User: The target is a HigA-family addiction module antidote protein from Methylobacterium, possibly just one domain of it.

Target sequence: MSAGYTLAKPFHPGGFVRRKILEPRNLTIMGAAALLGVTRQGFSEFLNERASLTVDMAFHIEKAFGFNAEALMDMQTRYDLAILRHRDRMAQMQLVAKNERQASKATGTVRPAGVRRSAA

Starting minibinder, 69 residues: SRRRRIIIAILRIAKAIVKRMIARLKNGGDGSAATDARIFELERFLLKLDYKEALEEQELEAEEEEEAQ

Predicted structure:
Amino acid sequence: MSAGYTLAKPFHPGGFVRRKILEPRNLTIMGAAALLGVTRQGFSEFLNERASLTVDMAFHIEKAFGFNAEALMDMQTRYDLAILRHRDRMAQMQLVAKNERQASKATGTVRPAGVRRSAA
Amino acid sequence: SRRRRIIIAILRIAKAIVKRMIARLKNGGDGSAATDARIFELERFLLKLDYKEALEEQELEAEEEEEAQ
């Protein structure tokens, strides 16, 4: 439940390139990789957000489409930091919840067995 | 926030205008190198607006998640 509680999703540059560059130009992954001079496999991993953007990839995209390589790298950095901050927040929330359960047991606020309402 | 929603709305209006300009040039264009260059520059500007909008939308989503807690 708290793990499924998603804050605003960071924008991976792979999704941006796919939706805003490739799709409007009717470019396939293979066609775009050839245009960029990069391997199809490496490009596909990036577009599917399974691989981080490299500076080399960002430069190829800039040369081909005119979109600023530094903006693409900024998206990647923001994505990476957002993921780390989210994980840190979740870990802190789990620690707080664990301490509250332990404090509840120590004070005898645990629900009595006779009030087990079918554990519903 | 309200201010961020206003900025996003302005960016969306700007994108719509630029898209219309591109469409006019593509439909009424004479095929000259000058017209093609102008289309290319407008497409680059549209990407810049797309990027700015994406950043603002990400920040708005983060703000709304905090308010919901």

What site does the binder occupy?

Model: Its second helix lies across a hydrophobic patch formed by the target's F11, F16, I21, F67, A71 and M75, bordered by the charged K20, D74 and R78. Binder L47, Y51 and A54 face this patch, while the end of the helix runs beside the target's N-terminal loop. All structures and binding changes described here are computed predictions, not experimental observations.

User: What does the binder swap E59S do?

Model: It is predicted to be harmless, with about the same result, so the starting design remains the reference, the best so far against which each new design is compared. Binder E59, in the second helix, forms a salt bridge with target R78, whereas serine finds no lasting partner. That particular bridge appears dispensable.

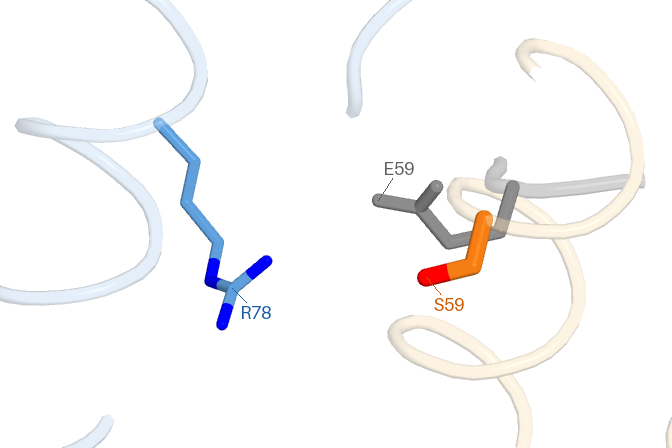
E59S beside target R78, with the old side chain in gray, the new one in orange and the target in blue. In every panel, a dashed line is a polar contact in that particular model; some don't hold up in repeat predictions, and the text doesn't count them.

User: What about Q58E with A62V?

Model: The pair is predicted to be helpful and becomes the reference. Binder Q58 only grazes the target loop from A8 to F11. Glutamate, similar in shape but negatively charged, rests against target P10 and forms a salt bridge with R78. Binder A62 skims target A8, and valine makes no consistent contact. The new charge pair is a plausible source of the gain, but the swaps are not tested separately.

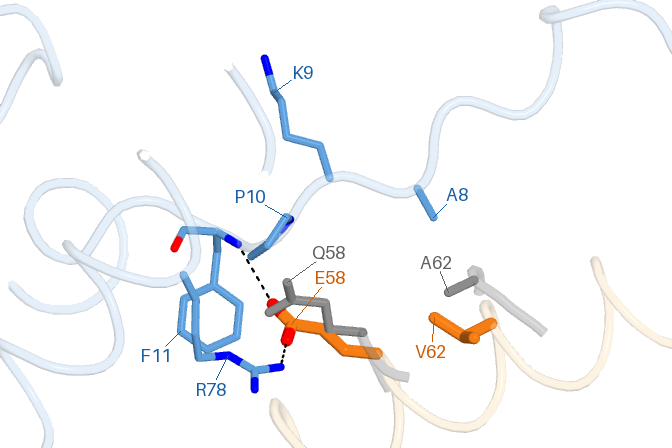
Q58E and A62V with target A8, K9, P10, F11 and R78.

User: How do L47I and E58K fare together?

Model: They are predicted to be very harmful, and neither is kept. In the reference, binder L47 nestles against target K20, I21 and F67, while binder E58 pairs with target R78. The new design cannot be placed reliably, so its contacts are unknown. Lysine may repel the arginine, and isoleucine, which branches nearer the backbone, may fit the leucine's niche poorly.

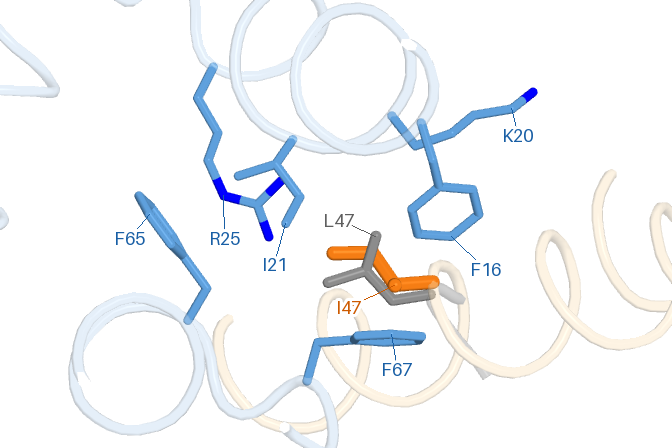
L47I, overlaid on the earlier pose, among target F16, K20, I21 and F67.

User: And D50S alone?

Model: This swap is predicted to be severely harmful, so the aspartate stays. Binder D50 lies against target F16 and K20 and forms a salt bridge with the lysine. With serine, no dependable arrangement of the complex emerges. A shorter, uncharged side chain presumably gives up both the charge pairing and some packing at the edge of the patch.

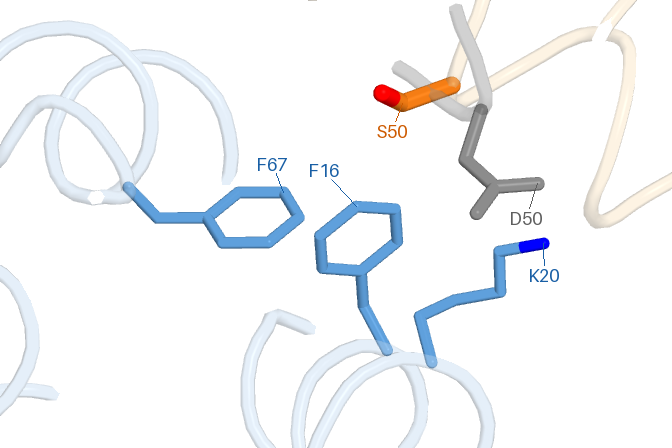
D50S with target F16, K20 and F67.

User: What happens with D50Q plus E65L?

Model: The combination is predicted to be very harmful and is dropped. It removes the charge that binder D50 offers target K20, and replaces binder E65, which leans on target T6 near the end of the helix. Where the new side chains sit is uncertain. The result agrees with a need for negative charge at position 50, though the leucine could contribute.

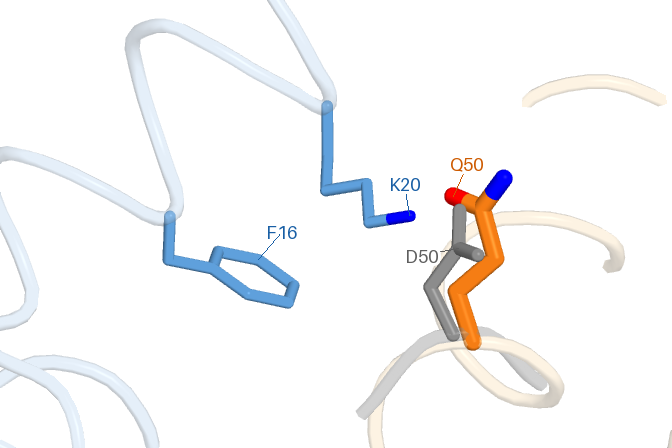
D50Q, superimposed on the earlier pose, beside target F16 and K20.

User: What is the prediction for L55W?

Model: Tryptophan here is predicted to be strongly harmful, and the reference keeps leucine. Binder L55 sits against target R78, but the altered binder has no trustworthy placement. The bulky indole ring may be too large for this space, perhaps disturbing the arginine that also pairs with binder E58.

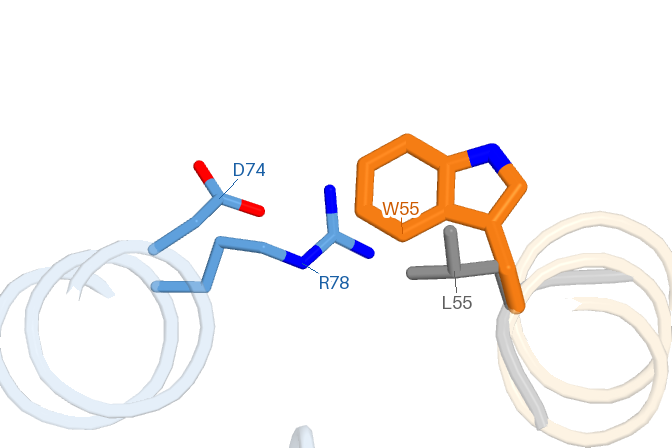
L55W, laid over the earlier pose, near target D74 and R78.

User: How about E58D and E65F?

Model: These are predicted to be harmful and are not carried forward. Binder E58 touches target P10 and bridges to R78, whereas aspartate only brushes K9, F11 and R78. At binder position 65, phenylalanine retains just a trace of the contact with target T6. The binder also shifts: its L47 gains contact with target F16, and its R44 loses a hydrogen bond to the backbone of target G66. Aspartate, one carbon shorter, may lack the reach for the salt bridge, although either swap could be responsible for the decline.

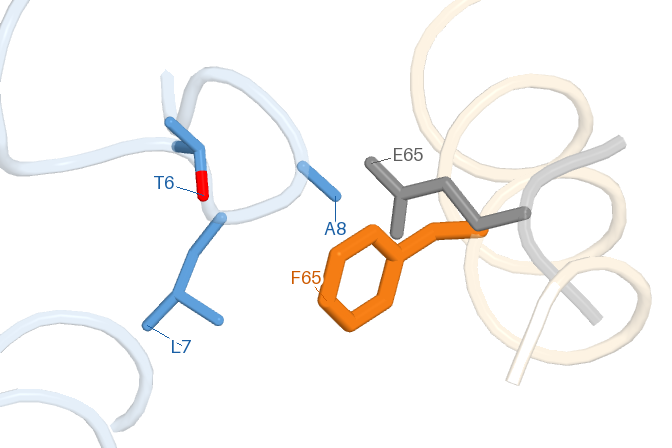
E65F alongside target T6, L7 and A8.

User: What comes of L47Y with Y51A?

Model: Together they are predicted to be very harmful, leaving the reference as it is. Binder Y51 covers target F16, F67, A71 and M75 and hydrogen-bonds to D74, with binder L47 one helical turn away on the same patch. The new interface cannot be modelled with confidence. Alanine probably leaves a hollow, while tyrosine at 47 may crowd target I21 and F67.

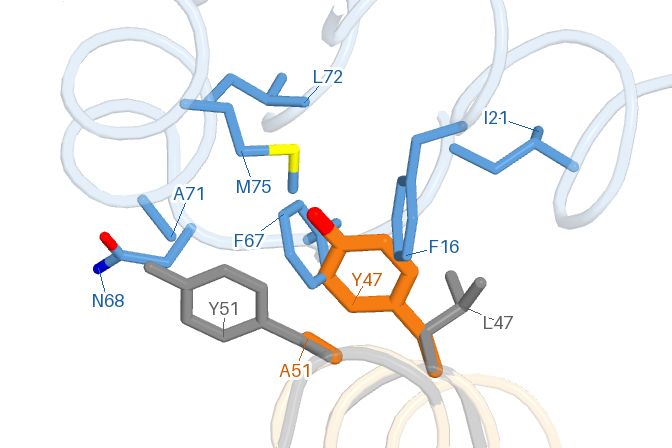
Y51A and L47Y, overlaid on the earlier pose, with target F16, I21, F67, A71 and M75.

User: And R44Y with Y51M?

Model: This pair is also predicted to be highly harmful and is set aside. Binder R44 lies against target G66 and donates a hydrogen bond to its backbone, which a rigid tyrosine ring may be unable to reproduce. Methionine is hydrophobic but lacks the ring of binder Y51 and its hydroxyl for target D74. With no reliable structure for this design, both explanations remain inferences.

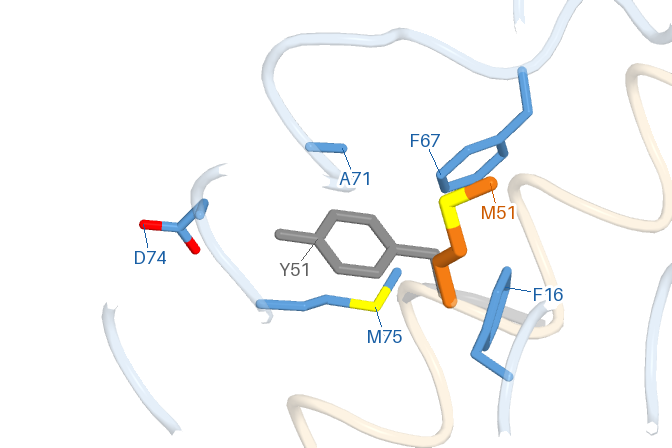
Y51M, placed on the earlier pose, among target F16, F67, A71, D74 and M75.

User: What if R44Y comes with E65Y?

Model: Those swaps are predicted to be very harmful, so the reference stands. They replace the binder side chains touching target G66 and T6, and the binder's position becomes uncertain. Since binder Y51 is intact here, suspicion falls on the loss of R44, though R44Y still has a companion that could share the blame.

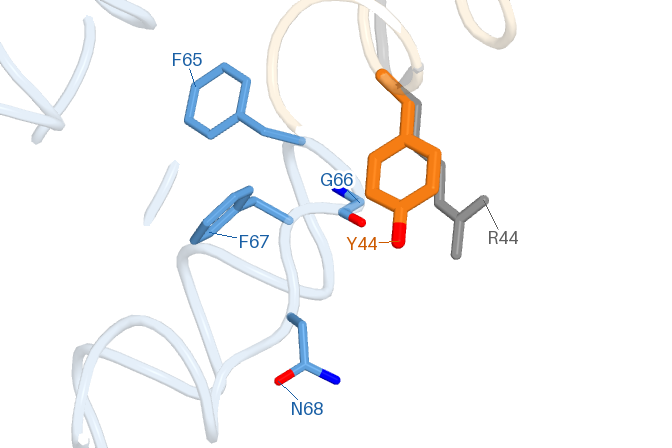
R44Y, superimposed on the earlier pose, near target F65, G66, F67 and N68.

User: What does A54V do?

Model: It is predicted to be helpful, and joins Q58E and A62V in the reference. Binder A54 touches target F11, while valine reaches both F11 and F16. Its extra methyl groups probably fill spare room beside these aromatic rings. Elsewhere, binder E43 gains contact with target R25, and binder E58 ceases to rest on target P10.

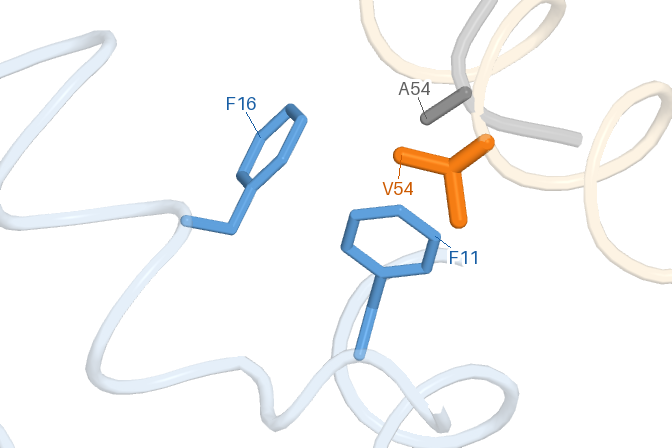
A54V with target F11 and F16.

User: How does E65Q do by itself?

Model: The swap is predicted to be harmless but makes little difference, so it is not adopted. In the current reference, binder E65 lies against target Y5; glutamine only skims T6, L7 and A8. This position seems not to need its charge, although that says little about the larger or greasier residues tried earlier.

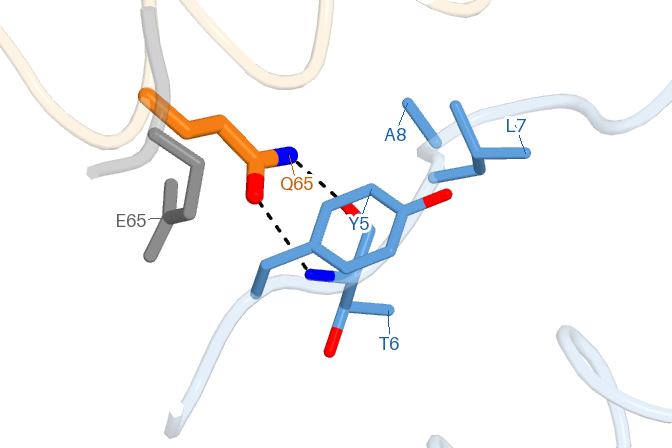
E65Q beside target Y5, T6, L7 and A8.

User: What about E57I with E66S?

Model: Predicted to be helpful, both swaps pass into the reference. Binder E57 hardly reaches target F11, whereas isoleucine settles against it, giving the ring a nonpolar neighbor. Neither glutamate nor serine at binder position 66 holds a contact with the target, and binder E65 gains a salt bridge with target R89. Better coverage of F11 is a reasonable explanation, but the credit belongs to the pair.

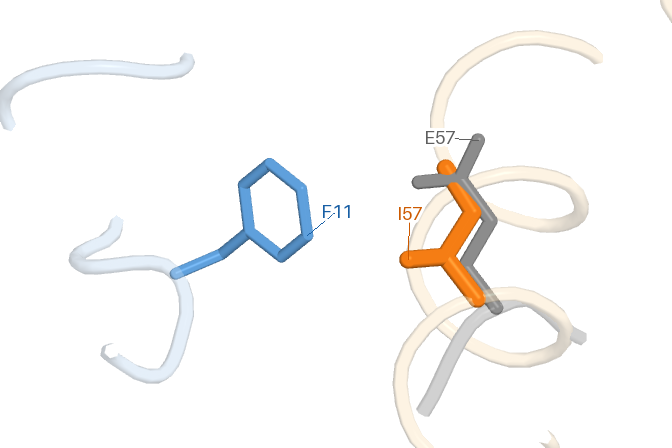
E57I next to target F11.

User: And V54M combined with I57E?

Model: That combination is predicted to be harmful, so V54 and I57 remain. Methionine keeps the valine's contact with target F11 but trades F16 for M75. The restored glutamate at binder position 57 only grazes F11, and the bridge from binder E65 to target R89 disappears. Looser packing around the two target phenylalanines may explain the setback, though the effect of methionine alone is unknown.

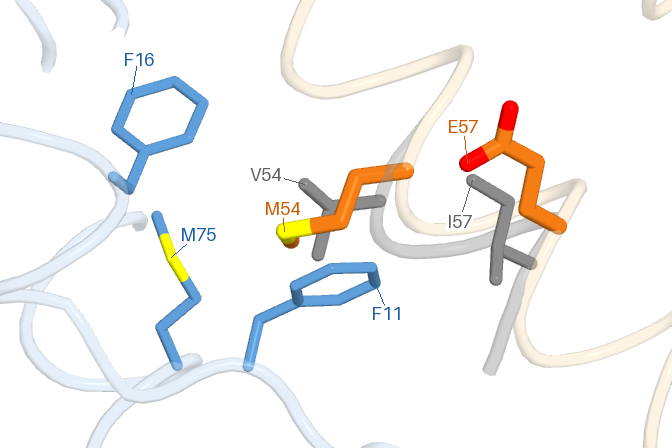
V54M and I57E with target F11, F16 and M75.

User: What is the effect of E43R?

Model: Arginine is predicted to be helpful, making this design the reference. Binder E43, early in the second helix, lies against target R25 and forms a salt bridge with it. Arginine keeps the contact but puts two positive charges close together, which would normally be unfavorable. The contacts do not explain this gain.

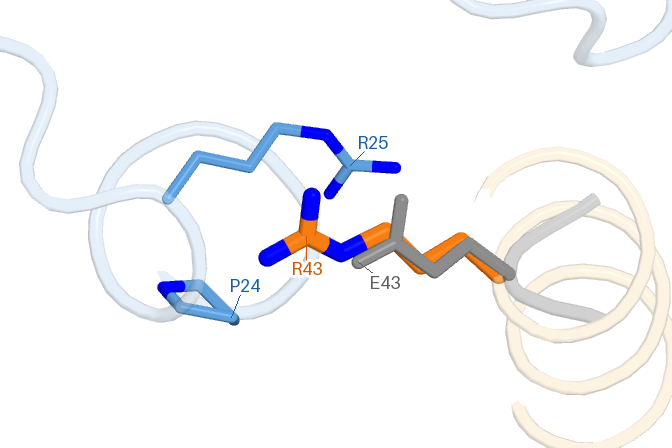
E43R near target P24 and R25.

User: How does R44Y fare alongside L47M?

Model: The two are predicted to be very harmful and are discarded. In the reference, binder R44 holds the backbone of target G66, and binder L47 fits against target F16, K20, I21 and F67. No convincing placement emerges after the swaps. Every design containing R44Y does much worse, which suggests that the arginine matters, but flexible methionine may also be a poor substitute for leucine.

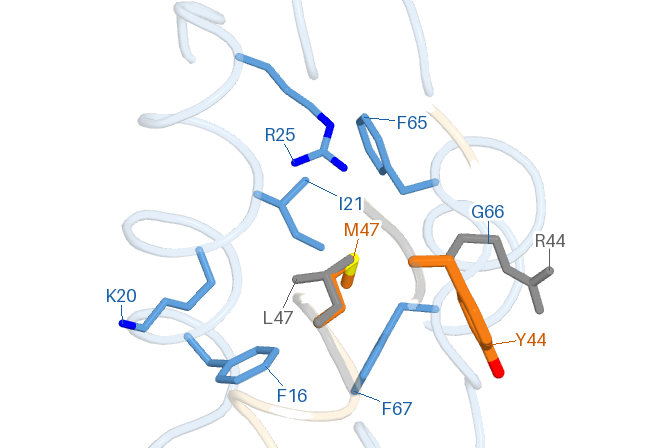
L47M and R44Y, overlaid on the earlier pose, with target F16, K20, I21, G66 and F67.

User: What does K48N change?

Model: It is predicted to be harmless, with essentially no change, and the reference keeps lysine. Both side chains at binder position 48 make only glancing contact with target F67, so there is probably little to gain or lose between them.

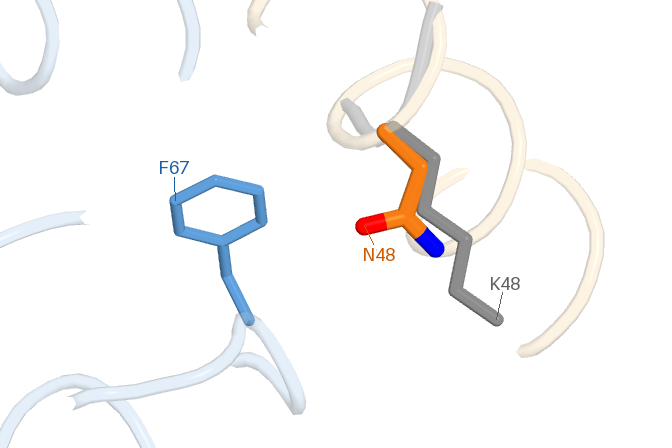
K48N beside target F67.

User: Which design is best overall?

Model: The one carrying E43R, A54V, E57I, Q58E, A62V and E66S. It is predicted to be far better than the start, and its interface is modelled with confidence.

Final sequence: SRRRRIIIAILRIAKAIVKRMIARLKNGGDGSAATDARIFELRRFLLKLDYKEVLEIEELEVEEESEAQ

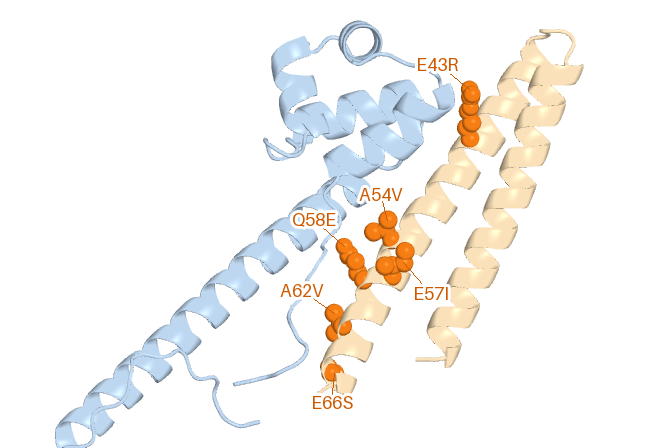
The whole final complex, with the target in pale blue, the binder in pale orange and side chains that differ from the start as orange spheres.

User: What does this target want from a binder?

Model: The predictions favor a helix with a closely fitted hydrophobic face. Leucine at binder position 47 meets target F16, K20, I21 and F67. Tyrosine at 51 covers target F67, A71 and M75 and hydrogen-bonds to D74. Valine at 54 reaches target F11 and F16, isoleucine at 57 adds to the cover of F11, and leucine at 55 rests against target R78.

Around that face, they favor polar side chains of suitable length: aspartate at 50 for target K20, glutamate at 58 for target R78 and the backbone of F11, and arginine at 44 for the backbone of target G66. Arginine is also preferred to glutamate at 43, for unclear reasons. Single swaps support the choices at binder positions 43, 50, 54 and 55, while those at 44, 47, 51, 57 and 58 rest on paired swaps and contacts.

Binder positions 48, 59 and 65 each tolerate the neutral polar swap tried there. The predictions argue against removing the charge at 50 or putting tryptophan at 55 and, less certainly, against shortening or reversing the charge of the acid at 58, or replacing R44, L47 or Y51.